What is the target here? It is the flagellar protein FlgN from an Acidobacteriota bacterium, possibly one domain of it. FlgN proteins are known as chaperones that escort flagellar building blocks before export. The target chain reads: MQNEIIQKVAVLMTEQTENYVELKDMTEQLSQALIAGEPVKIETLTRSGESKLLRMRSRLVEIASSLTSFAESRAAQETKTPLEESVREQFEDAAEQLLELAREFQILAKKASDLALAGSSFATACIQTCGLPPTTYSAPVLRDPEGVKKWA

What does the site look like? It is mostly helical and largely greasy, lined with leucine, isoleucine and alanine. Charged residues sit among them, including Glu28, Glu96, Arg103, Lys111 and Asp114, and a few loop residues such as Leu132 and Tyr137 lie at one edge.

What is laid against it? An 82-residue minibinder made of three helices. Helix 1 runs along the target's Leu67, Phe91 and Leu99, helix 2 lies over Leu53, Thr46 and Ala109, and helix 3 covers Ile35, Leu115 and Cys126. The starting binder reads: MKIKFKSIEEKLEELKKDVFTEEHLKTVLKPYVLAAKGIGGGGKRLIELYEALKDKEKRKKFKKLMKKGREALKELYEELNK

Here is the predicted structure of the unmutated complex.
Amino acid sequence: MQNEIIQKVAVLMTEQTENYVELKDMTEQLSQALIAGEPVKIETLTRSGESKLLRMRSRLVEIASSLTSFAESRAAQETKTPLEESVREQFEDAAEQLLELAREFQILAKKASDLALAGSSFATACIQTCGLPPTTYSAPVLRDPEGVKKWA
Amino acid sequence: MKIKFKSIEEKLEELKKDVFTEEHLKTVLKPYVLAAKGIGGGGKRLIELYEALKDKEKRKKFKKLMKKGREALKELYEELNK
């Protein structure tokens, strides 16, 4: 039971790591599209990126739910059974990879945000030079509130 | 062999701190939100811009400003990635 839960979480974490790798590539493409001034490509990439990030959030909620189940199962035990060594090693490796990629991508996302902010501000100024009002775009709302916190 | 003394509990605590947070999720989403703001409104906005750029003087000024902006963005990108 506990070994199966942890193995499942390790698989989900490996898949999430792959999602961060893909997101790195998409973010580089976004940066290049901003530099090249390609609005259709920017629109396509922002739609795809927002969709992927919503799915990645769902995956984190699933991971958190599984870890809550693990903690509950373990707390119900009078004597805590050790996990199999191979299962523990699989989890530790998957978690280390996920931490590494998530931390790396957070740094990259901050740099891309600086670029996107500059590009957005400039595009707005150019559009206003033509006498058009500023955009009223609203950011997508992440509507799964506190789902990530439930495993805490 | 490297240090292998981290427990599952230590890994969970690192994940809670750095990955399973709303702040991390906001940070990773932010470049996409900001880029989307810059293009604004989609097709309706593009039609309005197209109509405005029928004026030759506005079109000339817009093209000049866009060229300078792209050059500045390229320089910023290169500086951020040194």

How are the edits judged? Structures and verdicts on stronger, weaker or unchanged binding are all computed, never measured. Whether any of these designs really binds is unknown. Each trial edits the baseline, meaning the best design so far, and an edit is carried forward only if the result is predicted to beat it.

Characterise the binding outcome of Glu14→Tyr, on the binder's helix 1.

Strongly impaired binding, by prediction, so the baseline stays as it is. Glu14 packs on the target's Leu99 and forms a salt bridge with its Arg103. Tyr14 keeps only a faint touch on Arg103. Nearby, the binder's Leu15 also loses Met13 and Leu98, while Leu12 picks up Phe70. A likely reason is charge: tyrosine is neutral here and cannot replace the acid that pairs with arginine.

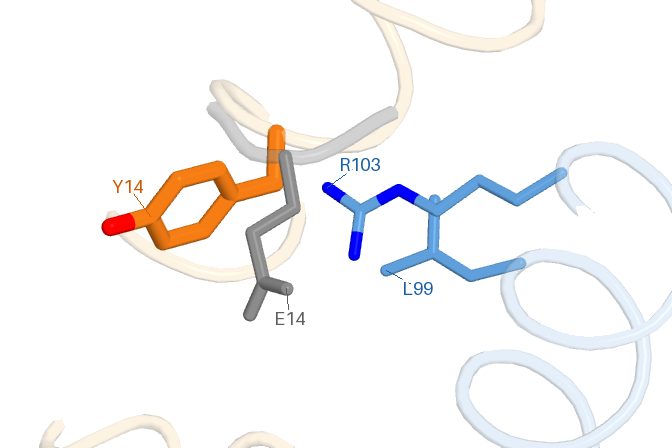
Close-up of Glu14→Tyr, with the old side chain in gray, the new one in orange and the target's Leu99 and Arg103 in blue. Throughout, dashed lines are the polar contacts of just the one model drawn; the text counts only contacts that most of the models share.

Asp18→Gly on helix 1 together with Met66→Glu on helix 3: keep or toss, binding-wise?

Toss; binding is predicted to worsen, and neither edit is carried forward. Asp18 forms a salt bridge with the target's Arg103, and Gly18 has no side chain to make one. Met66 packs on Phe122 and Cys126, which Glu66 only grazes. Losing a charge pair and putting an acid beside a greasy patch could each plausibly hurt. Because the edits arrive together, the trial cannot say how much either one costs.

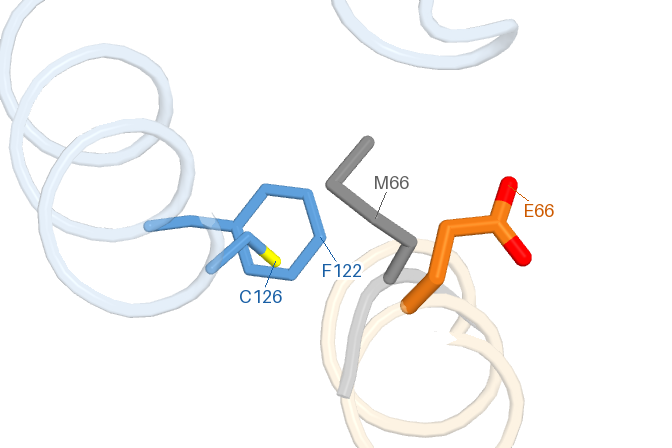
Close-up of Met66→Glu, with the target's Phe122 and Cys126 drawn.

If Val19→Thr, near the end of helix 1, were the only difference from the baseline, would binding remain the same?

No, it would decrease, and by a large margin in the prediction. The baseline is kept. The listed contacts at this position do not change: both valine and threonine pack on the target's Leu99 and Ala102. Farther off, Lys16 and Phe20 lose their packing on Trp151. The two side chains are close in size, so polarity is the likelier culprit, with threonine bringing a hydroxyl to a greasy spot. Even so, the contacts alone do not account for so large a drop.

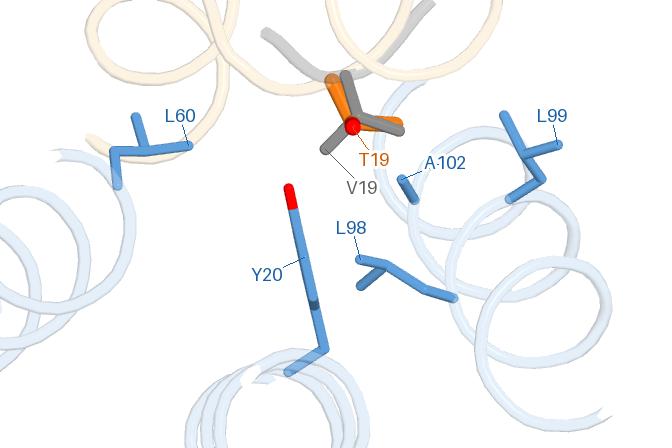
Close-up of Val19→Thr, with the target's Tyr20, Leu60, Leu98, Leu99 and Ala102 drawn.

Quick question: does Tyr32→Glu on helix 2, combined with Leu80→Asp near the end of helix 3, make the binder bind the target better?

No, it is predicted to bind worse, and the baseline stands. Tyr32 is deeply involved: it packs on seven target residues, from Leu23 to Leu53, and its side chain hydrogen-bonds to Thr27, including that residue's backbone. Glu32 is left packing on Ser113 alone. At the other site, Leu80 packs on Asp114, whereas Asp80 packs on Lys111 and brings a like charge close to Asp114. The whole binder also shifts. Swapping a large aromatic for a charged side chain probably matters, but the shares of the two edits cannot be separated.

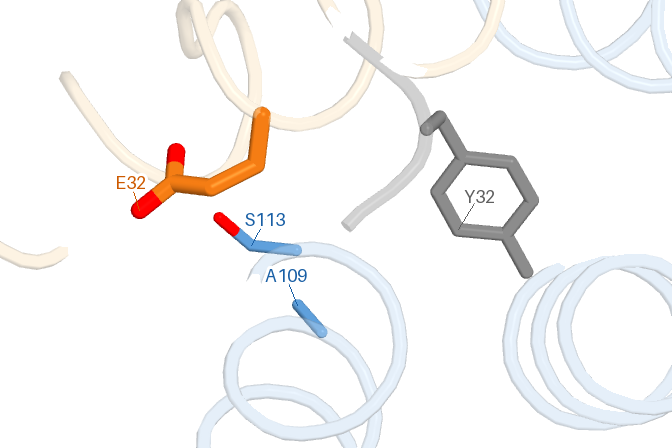
Close-up of Tyr32→Glu, with the old binder laid onto the new pose and the target's Ala109 and Ser113 drawn.

Characterise the binding outcome of Leu15→Ile, in the middle of helix 1.

Impaired binding, according to the model, and leucine stays in the baseline. Leu15 packs on the target's Met13, Leu98 and Leu99. Ile15 keeps Met13 and Leu99 but trades Leu98 for Ala95. Elsewhere, Lys16 and Phe20 lose Trp151. Both side chains are greasy and equal in size, so the difference presumably lies in their shape. The contact changes are modest and explain the result only in part.

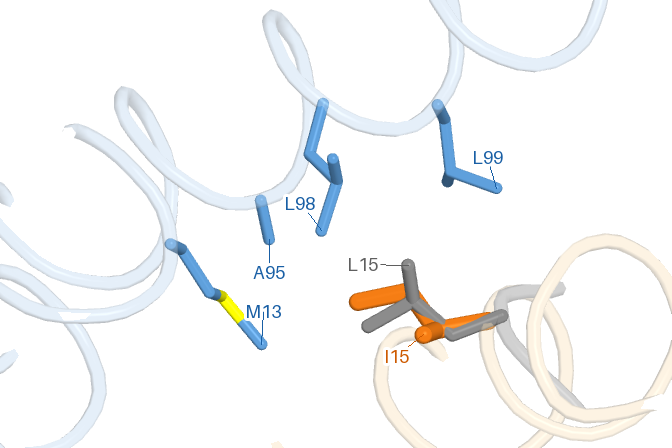
Close-up of Leu15→Ile, with the target's Met13, Ala95, Leu98 and Leu99 drawn.

Leu25→Phe, early in helix 2: keep or toss, binding-wise?

Keep; binding is predicted to improve, and Phe25 becomes part of the new baseline. Leu25 packs on the target's Arg57 and Leu60. Phe25 stays on Arg57, gives up Leu60, and gains Leu53 and Leu142. Val19 now covers Leu60 instead, and Ile8 gains Phe70, though Leu12 loses Phe91 and Leu15 loses Met13. A fair inference is that the larger aromatic side chain suits this greasy stretch, where it meets two leucines rather than one.

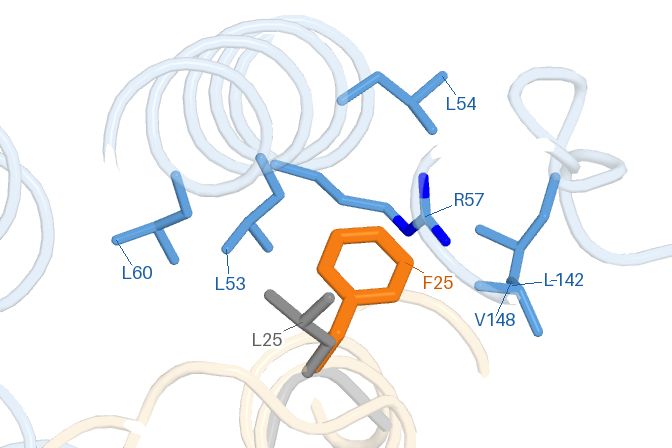
Close-up of Leu25→Phe, with the target's Leu53, Leu54, Arg57, Leu60, Leu142 and Val148 drawn.

If Phe5→Arg, in the loop ahead of helix 1, were the only difference from the baseline, would binding remain the same?

Yes, it would remain about the same, as far as the prediction can tell. The edit is not carried forward. Phe5 has no lasting contact with the target, so there is little to lose. Arg5 comes near the target's Arg88, a like charge that would normally be unwelcome. Its cost appears small here, perhaps because this position contributes so little to the interface in the first place.

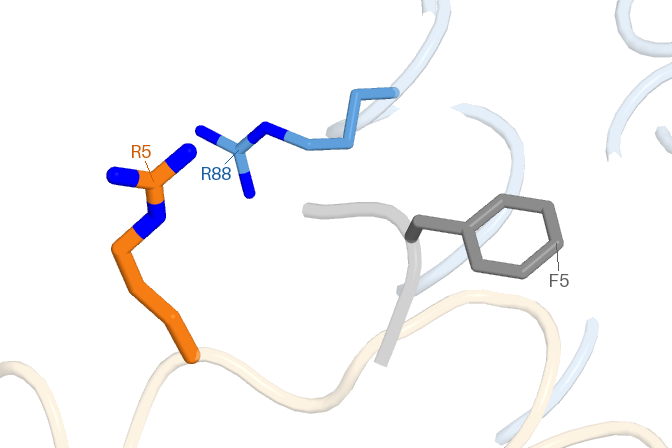
Close-up of Phe5→Arg, with the old binder laid onto the new pose and the target's Arg88 drawn.

Quick question: does Leu80→Lys, near the end of helix 3, make the binder bind the target better?

No, binding is expected to stay about the same, and the baseline keeps Leu80. The backbone of residue 80 hydrogen-bonds to the target's Lys111 with either side chain, and both pack on Lys111 and Asp114. Lys80 adds a salt bridge with Asp114. That looks like a gain, yet it does not show in the prediction. One possible reason is that lysine also sits beside Lys111, whose like charge may offset the benefit.

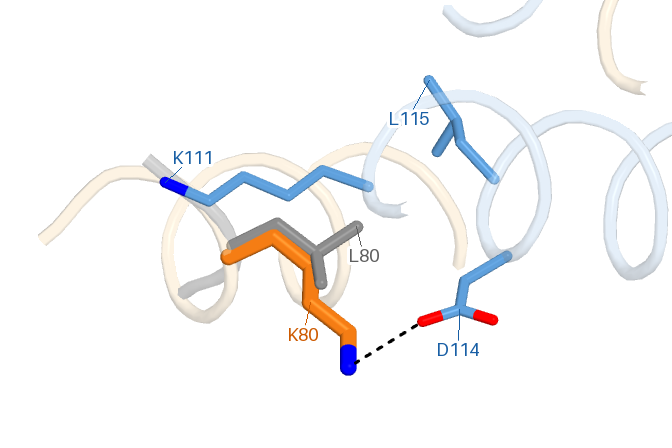
Close-up of Leu80→Lys, with the target's Lys111, Asp114 and Leu115 drawn.

Characterise the binding outcome of Arg45→Gln on helix 2 together with Arg70→Glu on helix 3.

Severely impaired binding, by prediction, so both arginines remain in the baseline. The side chain of Arg45 hydrogen-bonds to the backbone of the target's Pro133, while Gln45 only brushes Ile127 and Thr135. Arg70 packs on Ile35 and Ala36, and Glu70 finds no lasting partner. The pose moves as well, and Glu22 loses its salt bridge with Arg57. Both replacements are shorter than arginine, which may explain the lost reach. Which edit does more of the damage is unknown.

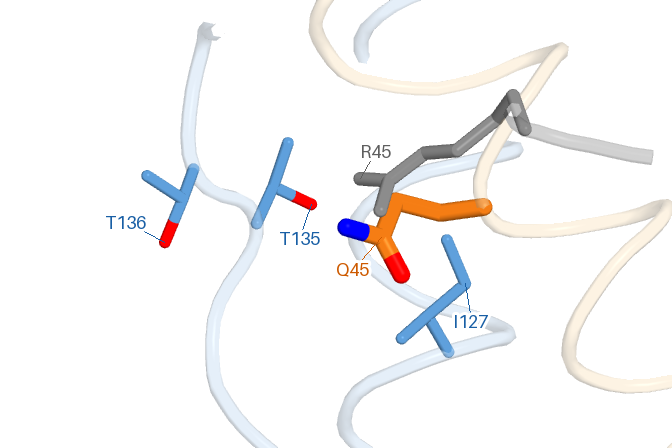
Close-up of Arg45→Gln, with the old binder laid onto the new pose and the target's Ile127, Thr135 and Thr136 drawn.

Lys61→Trp with Phe62→Ile, side by side on helix 3: keep or toss, binding-wise?

Keep; binding is predicted to improve, and both edits enter the baseline. Lys61 packs on the target's Thr129, which Trp61 merely skims. Phe62 packs on Cys126 and Cys130, while Ile62 packs on Thr129 and Cys130. The binder's Leu46 takes up Cys126 and adds Ile127, and Lys44 forms a salt bridge with Glu43. Perhaps the smaller isoleucine leaves room for Leu46 to settle. The pair shares the credit, since neither edit is tried alone.

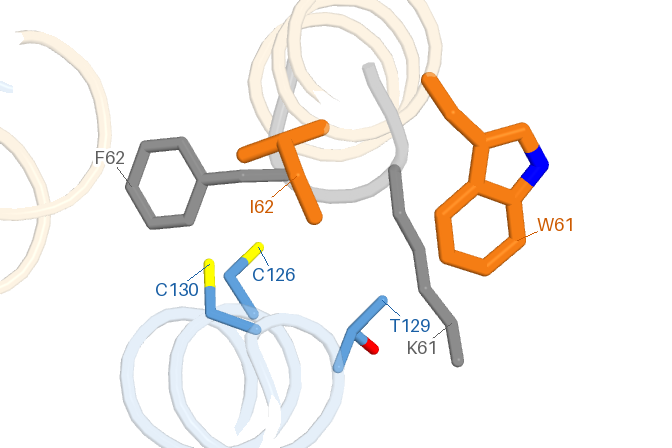
Close-up of Lys61→Trp and Phe62→Ile, with the target's Cys126, Thr129 and Cys130 drawn.

If Phe20→Leu, in the loop between helices 1 and 2, were the only difference from the baseline, would binding remain the same?

Yes, the model expects it to remain about the same, and Phe20 stays in the baseline. Phe20 packs on the target's Leu60, Ile63, Ala64 and Leu67. Leu20 holds on to Leu60 and Ala64 only. Val19 gains Leu99, while Ala72 and Leu73 lose Phe122. Both side chains are greasy, as is the surface they meet, which may be why the smaller one is tolerated despite fewer contacts.

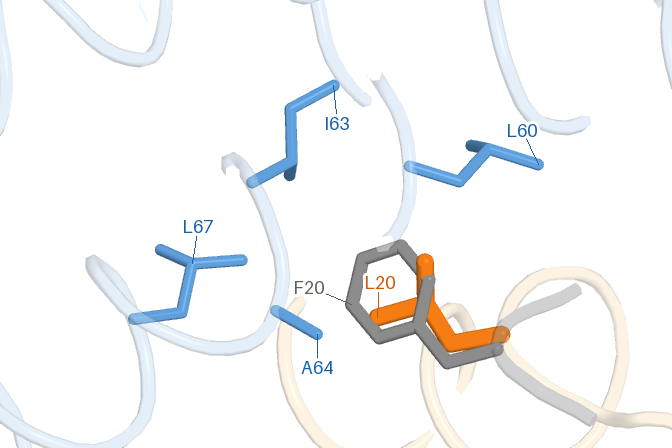
Close-up of Phe20→Leu, with the target's Leu60, Ile63, Ala64 and Leu67 drawn.

Quick question: does Lys74→Pro, within helix 3, make the binder bind the target better?

No, it is predicted to bind far worse, and the baseline is unchanged. Lys74 packs on the target's Ile35, a contact that Pro74 does not replace. One lost contact seems too little for such a fall. The pose shifts too, and the distant Lys4 and Phe5 lose their contacts with Arg88, Arg74 and Lys80. The probable cause is the helix itself: proline fits poorly within one, and helix 3 carries much of the interface.

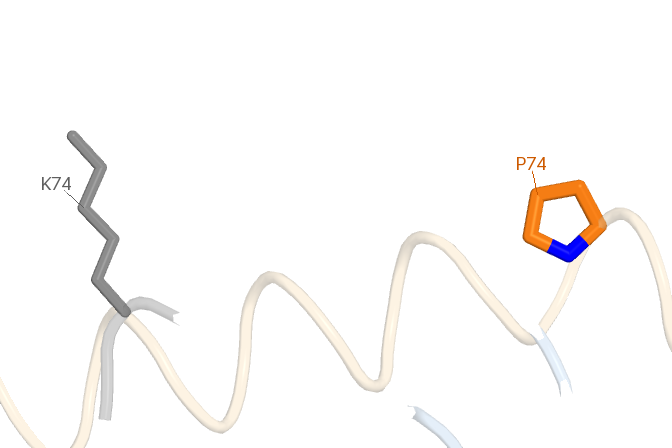
Close-up of Lys74→Pro, with the old binder laid onto the new pose and no target residue close enough to be drawn.

Characterise the binding outcome of Gly69→His, on the face of helix 3 near the target's Phe122.

Impaired binding, in the prediction, and glycine is retained. Gly69 makes only light contact with Phe122, whereas His69 packs on both Gly119 and Phe122. The new contacts come with losses elsewhere: Val28 leaves Ala109, Leu46 leaves Ile127 and Ile62 leaves Thr129. Histidine is much bulkier than glycine, so it may be crowding a close approach between the helices. More contact at one position does not guarantee a better interface.

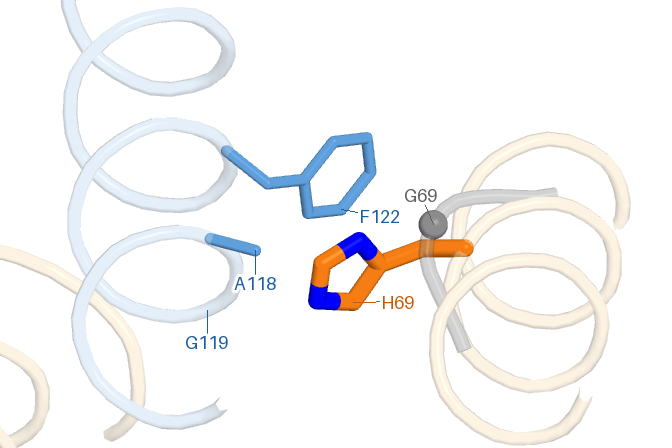
Close-up of Gly69→His, with the target's Ala118, Gly119 and Phe122 drawn.

Gly40→Phe, midway along helix 2: keep or toss, binding-wise?

Either. Binding is predicted to be about the same, and the baseline keeps glycine. Gly40 lightly touches the target's Pro39 and Ile42. Phe40 packs on Glu43 and Tyr137, and its backbone hydrogen-bonds to Thr135. Leu29, Val33 and Leu34 each gain a contact, but Tyr32 loses Thr46, Ile62 loses Thr129 and Ala72 loses Phe122. The added aromatic bulk seems to be paid for by these losses.

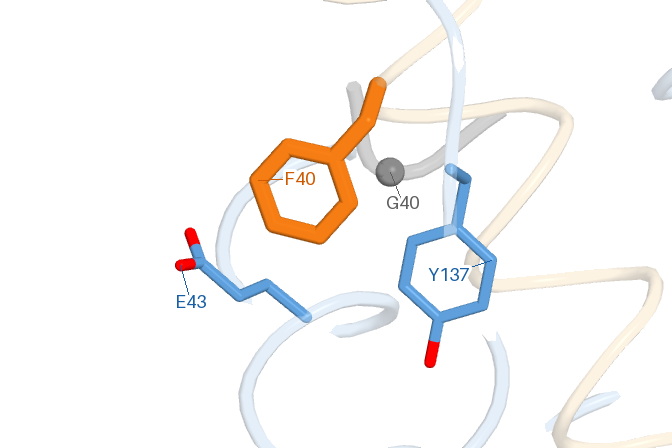
Close-up of Gly40→Phe, with the old binder laid onto the new pose and the target's Glu43 and Tyr137 drawn.

If Ile39→Ser, also on helix 2, were the only difference from the baseline, would binding remain the same?

No, it would increase, by the model's reckoning, and Ser39 joins the baseline. Ile39 packs on the target's Leu34, Ile42 and Gly119. Ser39 touches those residues only lightly, along with Pro39 and Ser120, and the one gain elsewhere is Lys44 packing on Glu43. The contacts do not explain the improvement; counted simply, they point the other way. It may be that a small, polar side chain suits this spot better than a bulky greasy one.

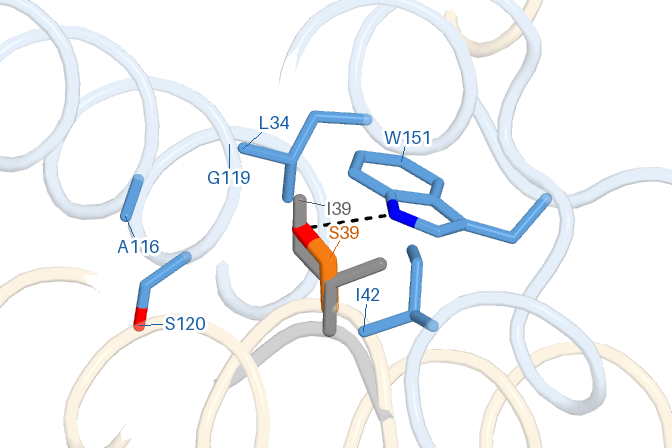
Close-up of Ile39→Ser, with the target's Leu34, Ile42, Ala116, Gly119, Ser120 and Trp151 drawn.

Quick question: does Glu22→Arg at the start of helix 2, with Glu57→Gln at the start of helix 3, make the binder bind the target better?

No, binding is predicted to stay about the same, and neither edit is adopted. Glu22 forms a salt bridge with the target's Arg57, which Arg22, carrying the same charge as its former partner, cannot do. The binder's own Glu57 has no lasting contact, and Gln57 just reaches Tyr137. The salt bridge may therefore be worth little, although a small benefit from the second edit could be hiding its loss.

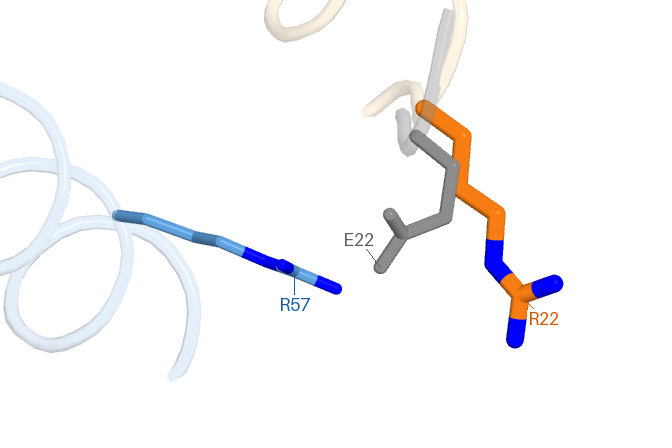
Close-up of Glu22→Arg, with the target's Arg57 drawn.

Characterise the binding outcome of Lys58→Tyr, near the start of helix 3.

Strongly impaired binding, by prediction, so Lys58 stays in the baseline. The side chain of Lys58 hydrogen-bonds to the backbone of the target's Cys130 and Leu132 and packs on Cys130. Tyr58 instead hydrogen-bonds to Arg57 and packs on it. The pose shifts, and Leu12 loses Leu67, Phe25 loses Leu53 and Val28 loses Ala109. Tyrosine can still form a hydrogen bond, but apparently not one that makes up for the anchor lysine provides.

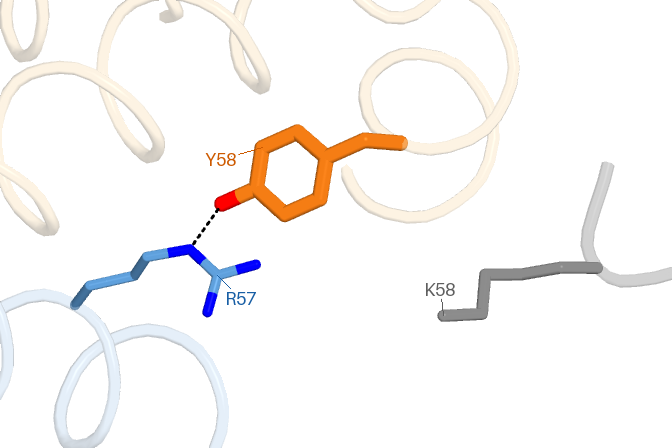
Close-up of Lys58→Tyr, with the old binder laid onto the new pose and the target's Arg57 drawn.

Which design comes out best? The one carrying Leu25→Phe, Ile39→Ser, Lys61→Trp and Phe62→Ile, predicted to bind far better than the starting design, with a confidently modelled interface. Its sequence is: MKIKFKSIEEKLEELKKDVFTEEHFKTVLKPYVLAAKGSGGGGKRLIELYEALKDKEKRKWIKKLMKKGREALKELYEELNK

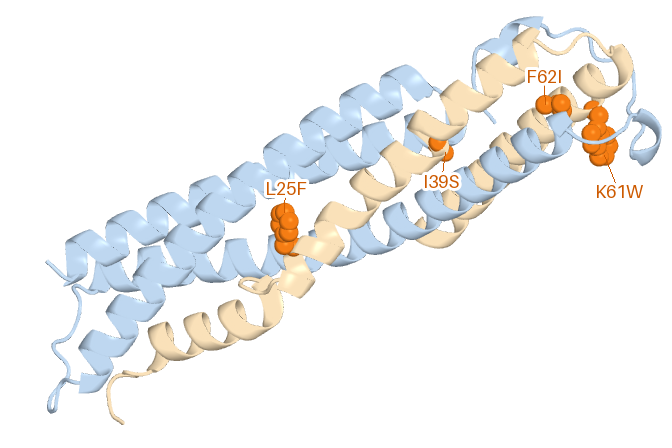
The whole final complex, with the target in pale blue, the binder in pale orange and the side chains that differ from the start as orange spheres.

So what does this target want from a binder? On helix 1, the predictions favor an acid at position 14 to face Arg103, leucine at 15 and valine at 19. Asp18 also pairs with Arg103, but its loss is tested only alongside another edit. In the loop, position 20 needs a greasy side chain, and either phenylalanine or leucine serves.

On helix 2, the predictions favor phenylalanine at 25 over leucine, and a small polar serine at 39 over isoleucine. Tyr32 and Arg45 look worth keeping for their many contacts and hydrogen bond, though each is only ever changed together with another residue.

On helix 3, lysine at 58 appears to be an important anchor to the backbone around Cys130 and Leu132, and glycine at 69 is preferred to histidine. Tryptophan at 61 and isoleucine at 62 are favored as a pair. Met66 and Arg70 probably help, with the same doubt about shared trials.

What is best avoided? Proline within helix 3, polar swaps on the greasy face of helix 1, and bulk where the helices run close. An acid near Asp114 is a reasonable worry too, though not one tested by itself. Positions 5, 40 and 80 tolerate the single changes tried there, so they offer freedom more than advantage.